A minibinder against single-stranded DNA-binding protein

The target was single-stranded DNA-binding protein, which coats and protects exposed DNA strands. The site lay across its beta strands and adjoining loops, where aromatic rings and valines sat among positively charged side chains.

Target sequence: MNSVQILGNLARDPEVRFTKTGRAVASFTVAATNTYFDSTTNEQKEQTAFINCVAWGKLGEAAGNLRKGSRCFVEGRLNTRSYETQDGQKRYVTEVVANFVGTSLDTQNTDSFGGGSSNFDNFGSSNDENIPF

Starting binder, 67 residues: SIFEDALDYAKEMMEENGMTPDELEDKVDTMLENEEFGDEDDEYLPAFFLMVLFQAIDYLKEQEENQ

Backbone model:
Amino acid sequence: MNSVQILGNLARDPEVRFTKTGRAVASFTVAATNTYFDSTTNEQKEQTAFINCVAWGKLGEAAGNLRKGSRCFVEGRLNTRSYETQDGQKRYVTEVVANFVGTSLDTQNTDSFGGGSSNFDNFGSSNDENIPF
Amino acid sequence: SIFEDALDYAKEMMEENGMTPDELEDKVDTMLENEEFGDEDDEYLPAFFLMVLFQAIDYLKEQEENQ
Repeated sequence: MNSVQILGNLARDPEVRFTKTGRAVASFTVAATNTYFDSTTNEQKEQTAFINCVAWGKLGEAAGNLRKGSRCFVEGRLNTRSYETQDGQKRYVTEVVANFVGTSLDTQNTDSFGGGSSNFDNFGSSNDENIPF
Repeated sequence: SIFEDALDYAKEMMEENGMTPDELEDKVDTMLENEEFGDEDDEYLPAFFLMVLFQAIDYLKEQEENQ
């Protein structure tokens, strides 16, 4: 079985490209933070892993709508391949090939208390003459 | 760094094959297309590396404009 689940935040904006046949591919890096206890300092500490991800097709197009800092969940498989450096050294790249990419349903732009609170402000002040609209 | 490796790869490919940055980009597009469907050949480059390689090619194009 080769299955991976990563929850974190995008380290930067995704890169999106379309192949010659018009299929999308997106690459993005997820910063996944773990909390652990450091017994030498008797403190809780954080450690962040940067996970390389690739998403294809419609999923890749959708992933391209994410931005740096976007909270996301990725389910997929690990794929490890190599390339060769100029001096002949082999480098291995491990990437998550995404089967599913999710984002938080909660957004500040849809919060009824935020920028849309003009109804409540109008509600609280609409009974007076200082309605800002 | 993976970007520096991609940059070196791009320069070497262009020199060895006598190709322009645009020609290399077209070749890398073909490699990326084949990567999703995967042949069993060992010559496939990592998809993430190919995406960084596009960034390296863009960097080289910009250097030509600014030189």

All structures and binding outcomes here were computed by a predictive model, and none was measured. At the start, the binder's first helix met target Y83 and R91, its acidic second helix ran past target R17, K20, R23 and W56, and the following loop and third helix rested on the strands. Each trial edited the best design so far, called the parent.

Trial 1 set E25Y, F48L and F49Q against the parent, and the predicted advantage went to the parent. Binder E25 had formed a salt bridge with target R17, while in the third helix F48 lay on target S27, N52 and V54, and F49 on target Y83. A charge pair and two rings were removed together, and the variant could not be placed reliably.

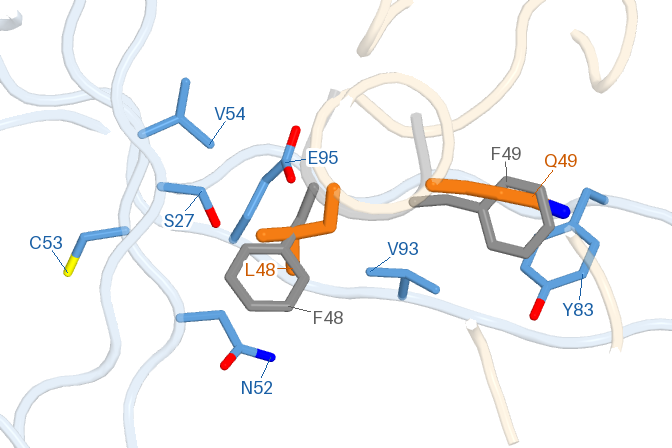
F48L and F49Q near target N52, V54 and Y83, with old side chains gray, new ones orange and target residues blue. Only one of the repeated predictions is pictured each time, with dashes for its possible hydrogen bonds; the description keeps to bonds found in a majority of the models.

In trial 2, D5K, L32A, E33R and F54L were predicted to be strongly unfavorable for binding. Binder D5 had paired with target R91, L32 had covered target T19, V25 and W56, and E33 had hydrogen-bonded to target T19 and T21. No dependable pose emerged, but reversing charges beside a basic surface while shrinking a hydrophobic contact was a plausible cause.

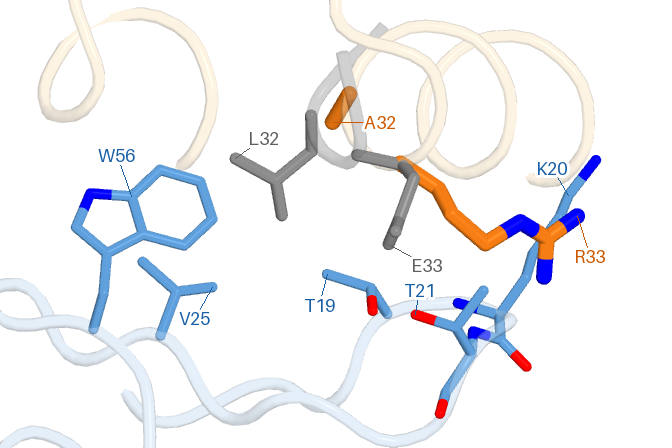
L32A and E33R, laid onto the parent's pose, near target T19, T21, V25 and W56.

When trial 3 made D26Y, L32G, F48T and Q55S, predicted binding went down. The edits removed the acid facing target K20 and shortened the side chains resting on target W56, V54 and E15. Glycine may also have loosened the second helix, though the new arrangement was uncertain.

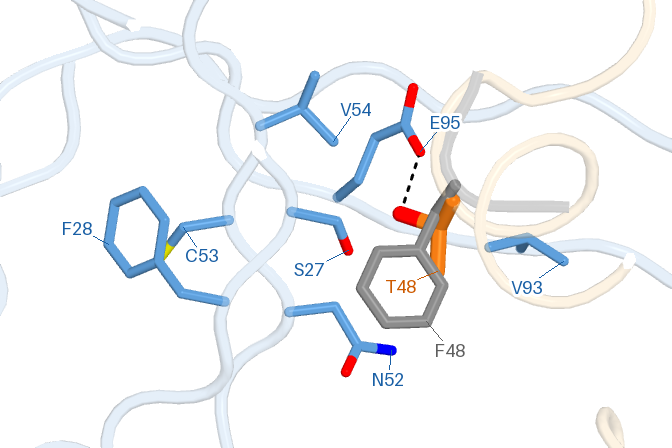
F48T among target S27, N52, V54 and E95.

In trial 4, the P46Q variant performed far worse than the parent in the prediction. Binder P46, in the loop before the third helix, had nestled against target R81, S82, Y83 and V93. A long, flexible glutamine may have fitted this corner poorly, but its contacts could not be established.

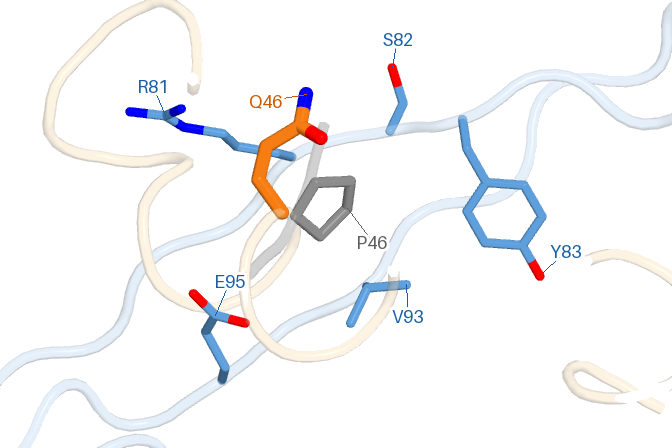
P46Q, laid onto the parent's pose, beside target R81, Y83 and V93.

Trial 5 compared E25L, P46I and M51L with the parent, which held a large predicted advantage. The edits removed an acid paired with target R17, put a branched residue in the loop, and replaced the pliable methionine lying across target E15, R17, V25 and S27. Without a trustworthy pose, their effects remained unclear.

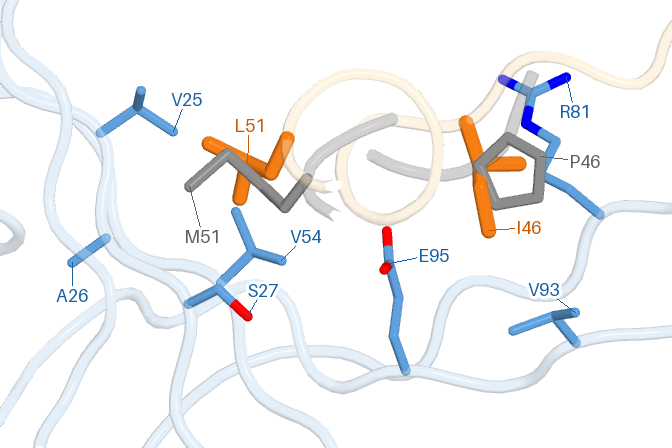
M51L and P46I with target V25, S27, R81 and V93.

The edits of trial 6, D29W, E33T and P46Q, were very unfavorable for modelled binding. Binder D29 had bridged to target R17, which tryptophan could not do, and E33 had reached target T19 and T21. The complex was again ill defined, and P46Q alone had already produced a large loss.

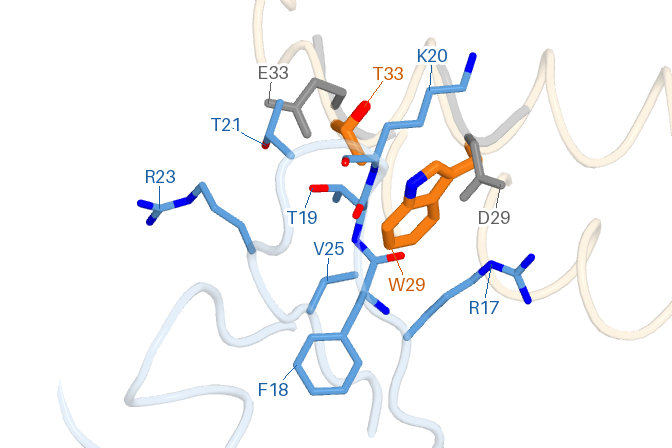
E33T and D29W, laid onto the parent's pose, near target R17, T19, K20 and T21.

With E33Y, L45F and F54H in trial 7, expected binding fell sharply. The original residues had met target T19 and T21, Y83, and R17, respectively. Bulky rings at binder positions 33 and 45 may have crowded the interface, although the model settled on no clear placement.

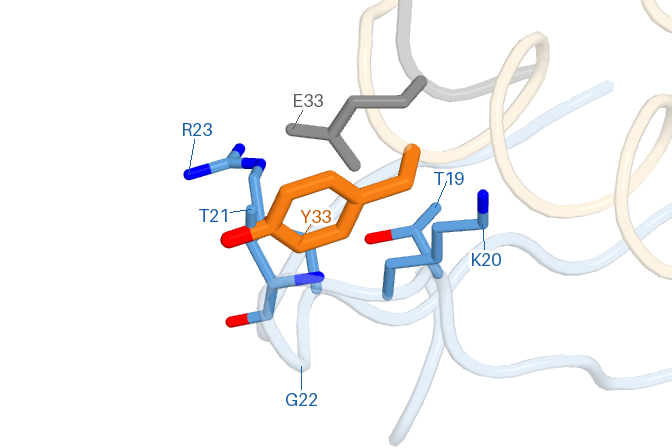
E33Y, laid onto the parent's pose, beside target T19, K20 and T21.

In trial 8, the variant with F37V, Y44Q, L45E and F54L was predicted to perform on par with the parent, which was retained. Binder V37 stayed off the interface, Q44 made a backbone hydrogen bond to target R81, and E45 and L54 still leaned on target Y83 and R17. Target R17 exchanged its salt bridge with binder D29 for one with D58, so gains and losses may have balanced.

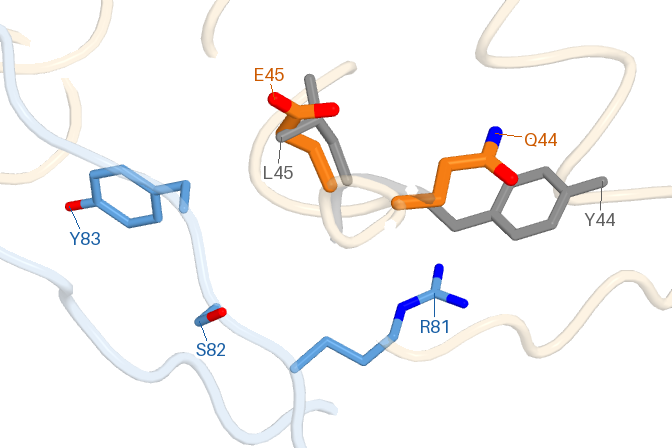
L45E and Y44Q alongside target R81, S82 and Y83.

Trial 9 set E35A against the parent, and the predicted advantage went to the variant, which became the new parent. Binder E35, in the second helix, had touched target W56 and formed a salt bridge with target R81. Alanine kept the ring contact and engaged R81 through a backbone hydrogen bond. A small, helix-favoring residue apparently suited this spot better than a charged one.

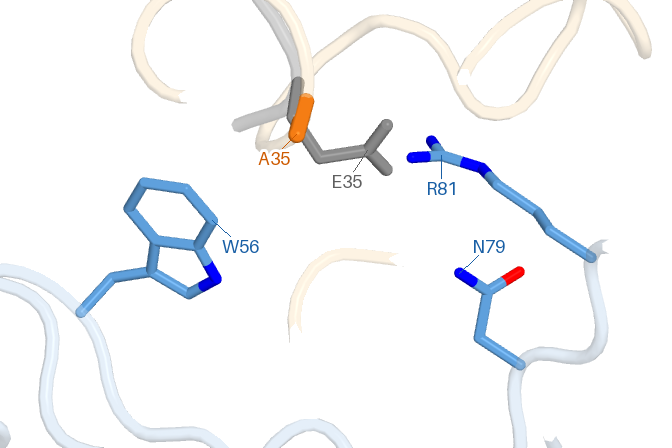
E35A near target W56, N79 and R81.

In trial 10, L45P, P46N and F54L were favorable for predicted binding and were carried forward. Binder N46 hydrogen-bonded to the backbone of target N79 and V93, something a proline side chain cannot do. P45 only grazed the target but may have stiffened the loop, and L54 stayed against target R17. Binder D42 also gained a salt bridge to target R81, and A47 a backbone hydrogen bond to target E95. The loop seemed better seated, though no single edit could be credited.

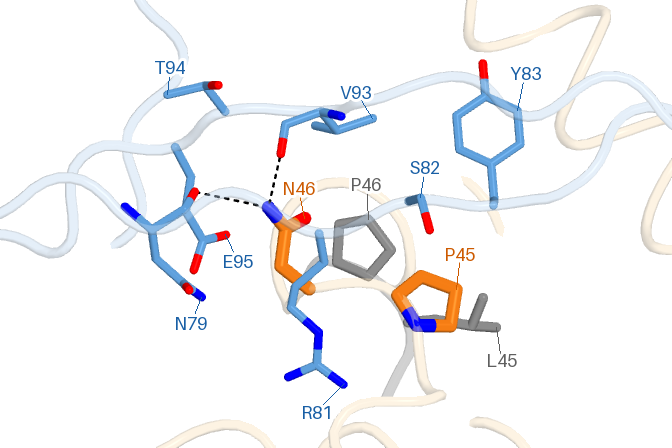
P46N and L45P with target N79, R81, Y83 and V93.

When trial 11 introduced E12R, Y44D and L50A, computed binding dropped steeply. Binder E12, in the first helix, had rested on target Q86, Y44 had merely brushed target R81, and L50 had no lasting partner on the target. These sparse contacts did not explain the loss, and the variant's pose was unresolved.

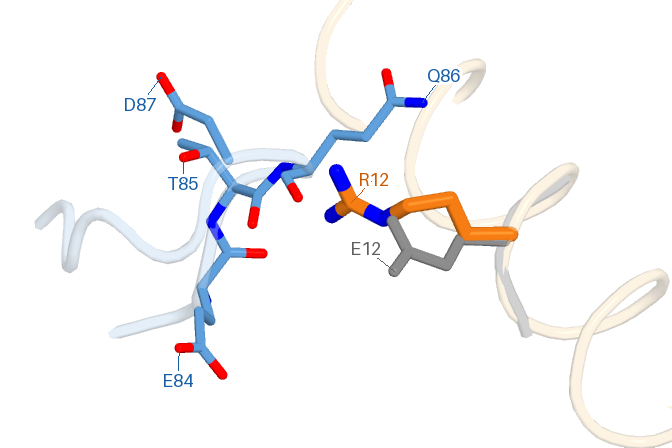
E12R, laid onto the parent's pose, near target E84, T85 and Q86.

In trial 12, the variant with E12R, E40P and Y44D fared far worse than the parent in the model. Binder R12 still touched target Q86, while P40 and D44 made no steady contact. The binder shifted, and its second helix lost salt bridges to target R17 and K20. Y44D, shared with the previous trial, may have unsettled an already acidic loop.

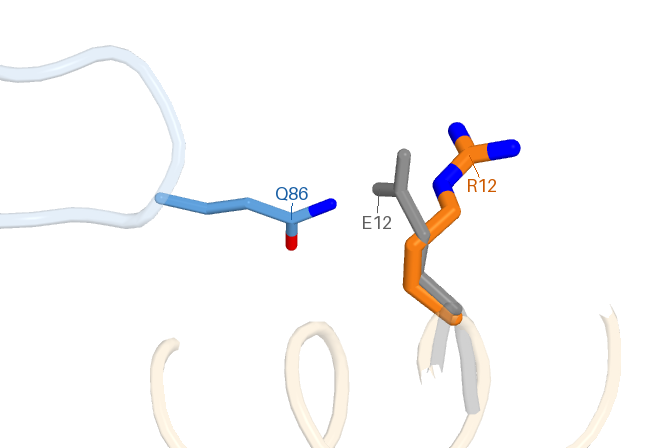
E12R beside target Q86, with the parent laid onto the new pose.

Trial 13 weighed E12R, E33Q and E40P against the parent, and the variant took the predicted advantage and replaced it. Binder R12 now hydrogen-bonded to the backbone of target E84, Q33 kept the contact with target T19 but not the bond to T21, and P40 skimmed target R81. E12R and E40P were thus acceptable in this company, which deepened suspicion of Y44D without isolating it.

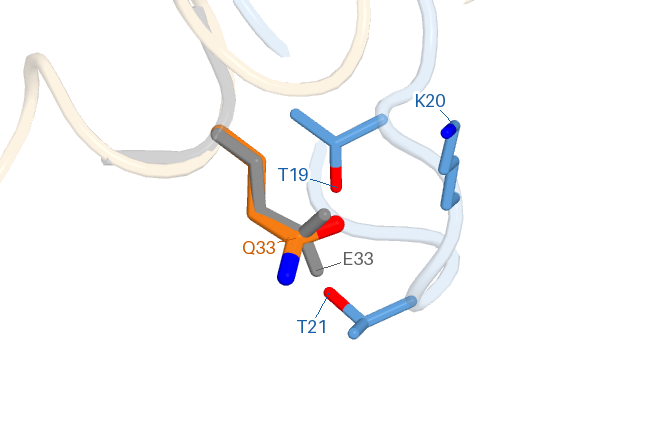
E33Q next to target T19, K20 and T21.

In trial 14, binder edits I2M, E15K, L24A and F37K were favorable for modelled binding and were kept. Only M2 touched the target, lying on V93 as isoleucine had. Binder D29 gained a hydrogen bond to the backbone of target K20, while D26 and T30 lost their hydrogen bonds to that residue. The contacts offered no clear reason for the gain.

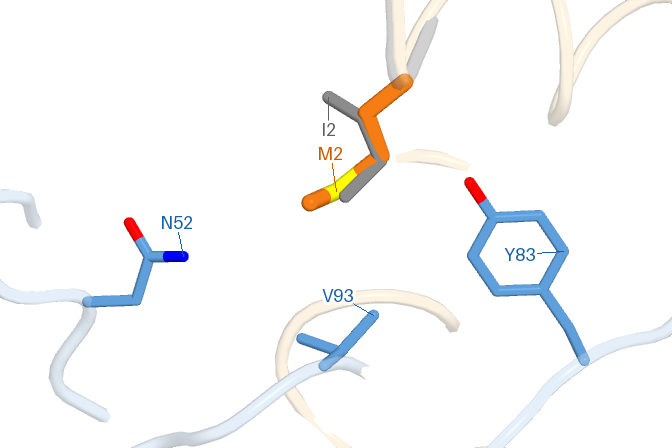
I2M near target N52, Y83 and V93.

With N34R in trial 15, predicted binding stayed put, and the parent stood. Neither side chain at this second-helix position engaged the target steadily, which probably explained the tolerance, although binder D42 lost its salt bridge to target R81.

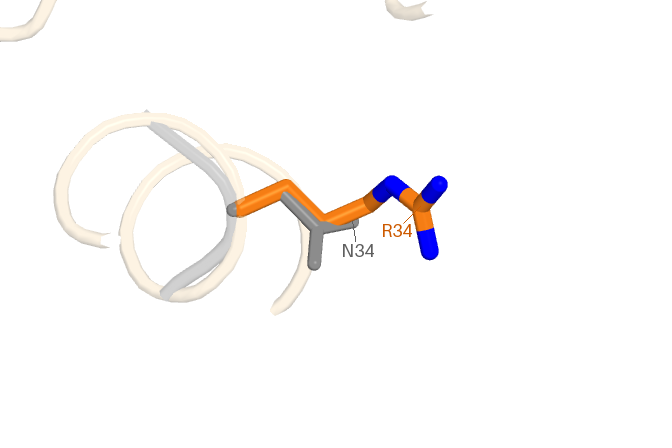
N34R, with no target residue close enough to draw.

In trial 16, the variant with D26N, L32Q, F48L and F49L was predicted to perform far worse than the parent. It neutralized the acid paired with target K20, made the residue on target V25 and W56 polar, and removed the rings lying on target V54 and Y83. No reliable complex emerged, plausibly because so much nonpolar packing changed at once.

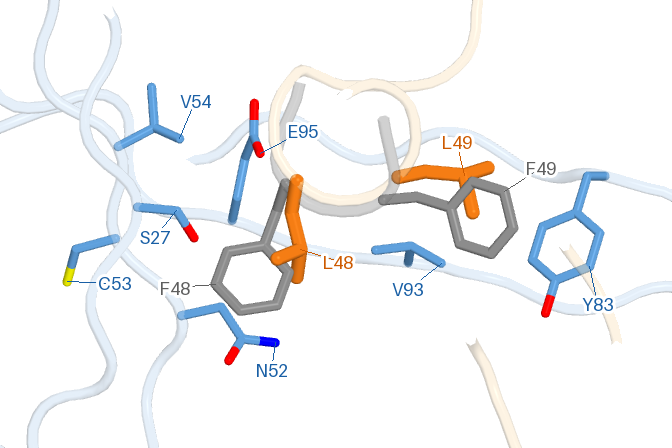
F48L and F49L with target N52, V54, Y83 and V93.

Trial 17 compared D29A, L32I and A35L with the parent, and the prediction heavily favored the parent. Binder A29 let go of target T19 and K20, I32 kept target W56 but lost V25, and L35 pressed on target R81, whose salt bridge to binder D42 disappeared. The second helix seemed to need a precise fit more than added hydrophobicity.

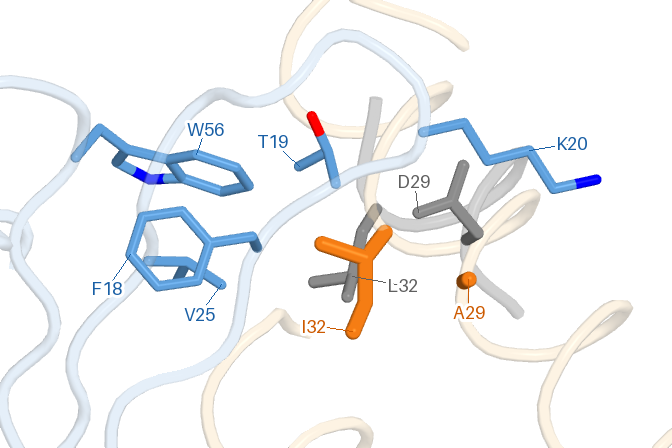
L32I and D29A near target T19, K20, V25 and W56.

In trial 18, D5Y, D29A and F48Y were strongly unfavorable for computed binding. Binder Y5 stayed on target Y83 but gave up the hydrogen bond to it and the salt bridge to target R91, and A29 scarcely reached target K20. Binder Y48 gained hydrogen bonds to target R12, T29 and N52, but these did not rescue the combination, perhaps because burying a hydroxyl costs its bonds to water.

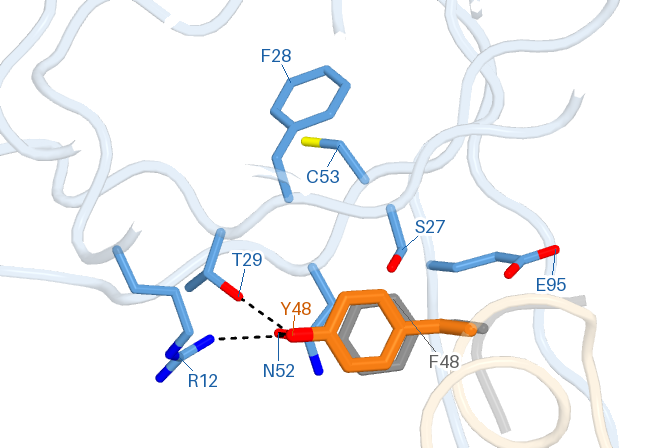
F48Y among target R12, S27, T29 and N52.

The best design was that of trial 14, predicted to bind far better than the start, with a confidently modelled interface. It carried I2M, E12R, E15K, L24A, E33Q, E35A, F37K, E40P, L45P, P46N and F54L.

Final sequence: SMFEDALDYAKRMMKENGMTPDEAEDKVDTMLQNAEKGDPDDEYPNAFFLMVLLQAIDYLKEQEENQ

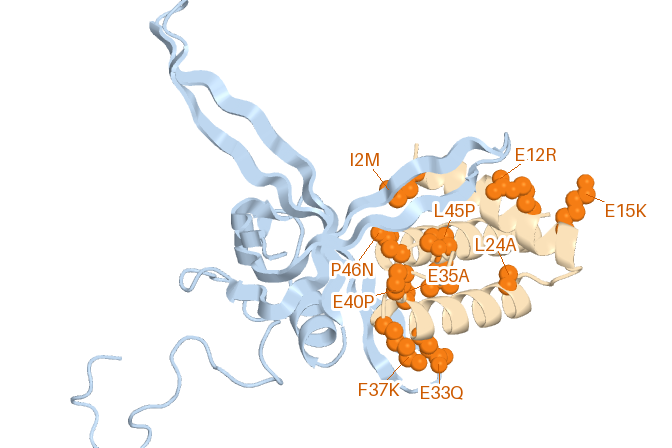
The whole final complex, with the target pale blue, the binder pale orange and side chains that differ from the start as orange spheres.

The predictions favored a nonpolar center on the target's strands: binder F48 over target V54 and V93, F49 on target Y83, M51 across target V25 and S27, and L32 on target V25 and W56. Around it they favored acids, with binder D5, D26, E36, D42 and D58 meeting target R91, K20, R23, R81 and R17, respectively. They also favored a small residue at binder position 35, and polar side chains that reached the target's backbone, as binder R12, D29 and N46 did, the last with proline before it.

They disfavored glutamine at binder position 46, and combinations that replaced L32 or F48, removed the acids at 5, 26 or 29, or put aspartate at 44. Apart from E35A and P46Q, these preferences rested on grouped edits and modelled contacts, so they applied more firmly to patches of the interface than to individual residues.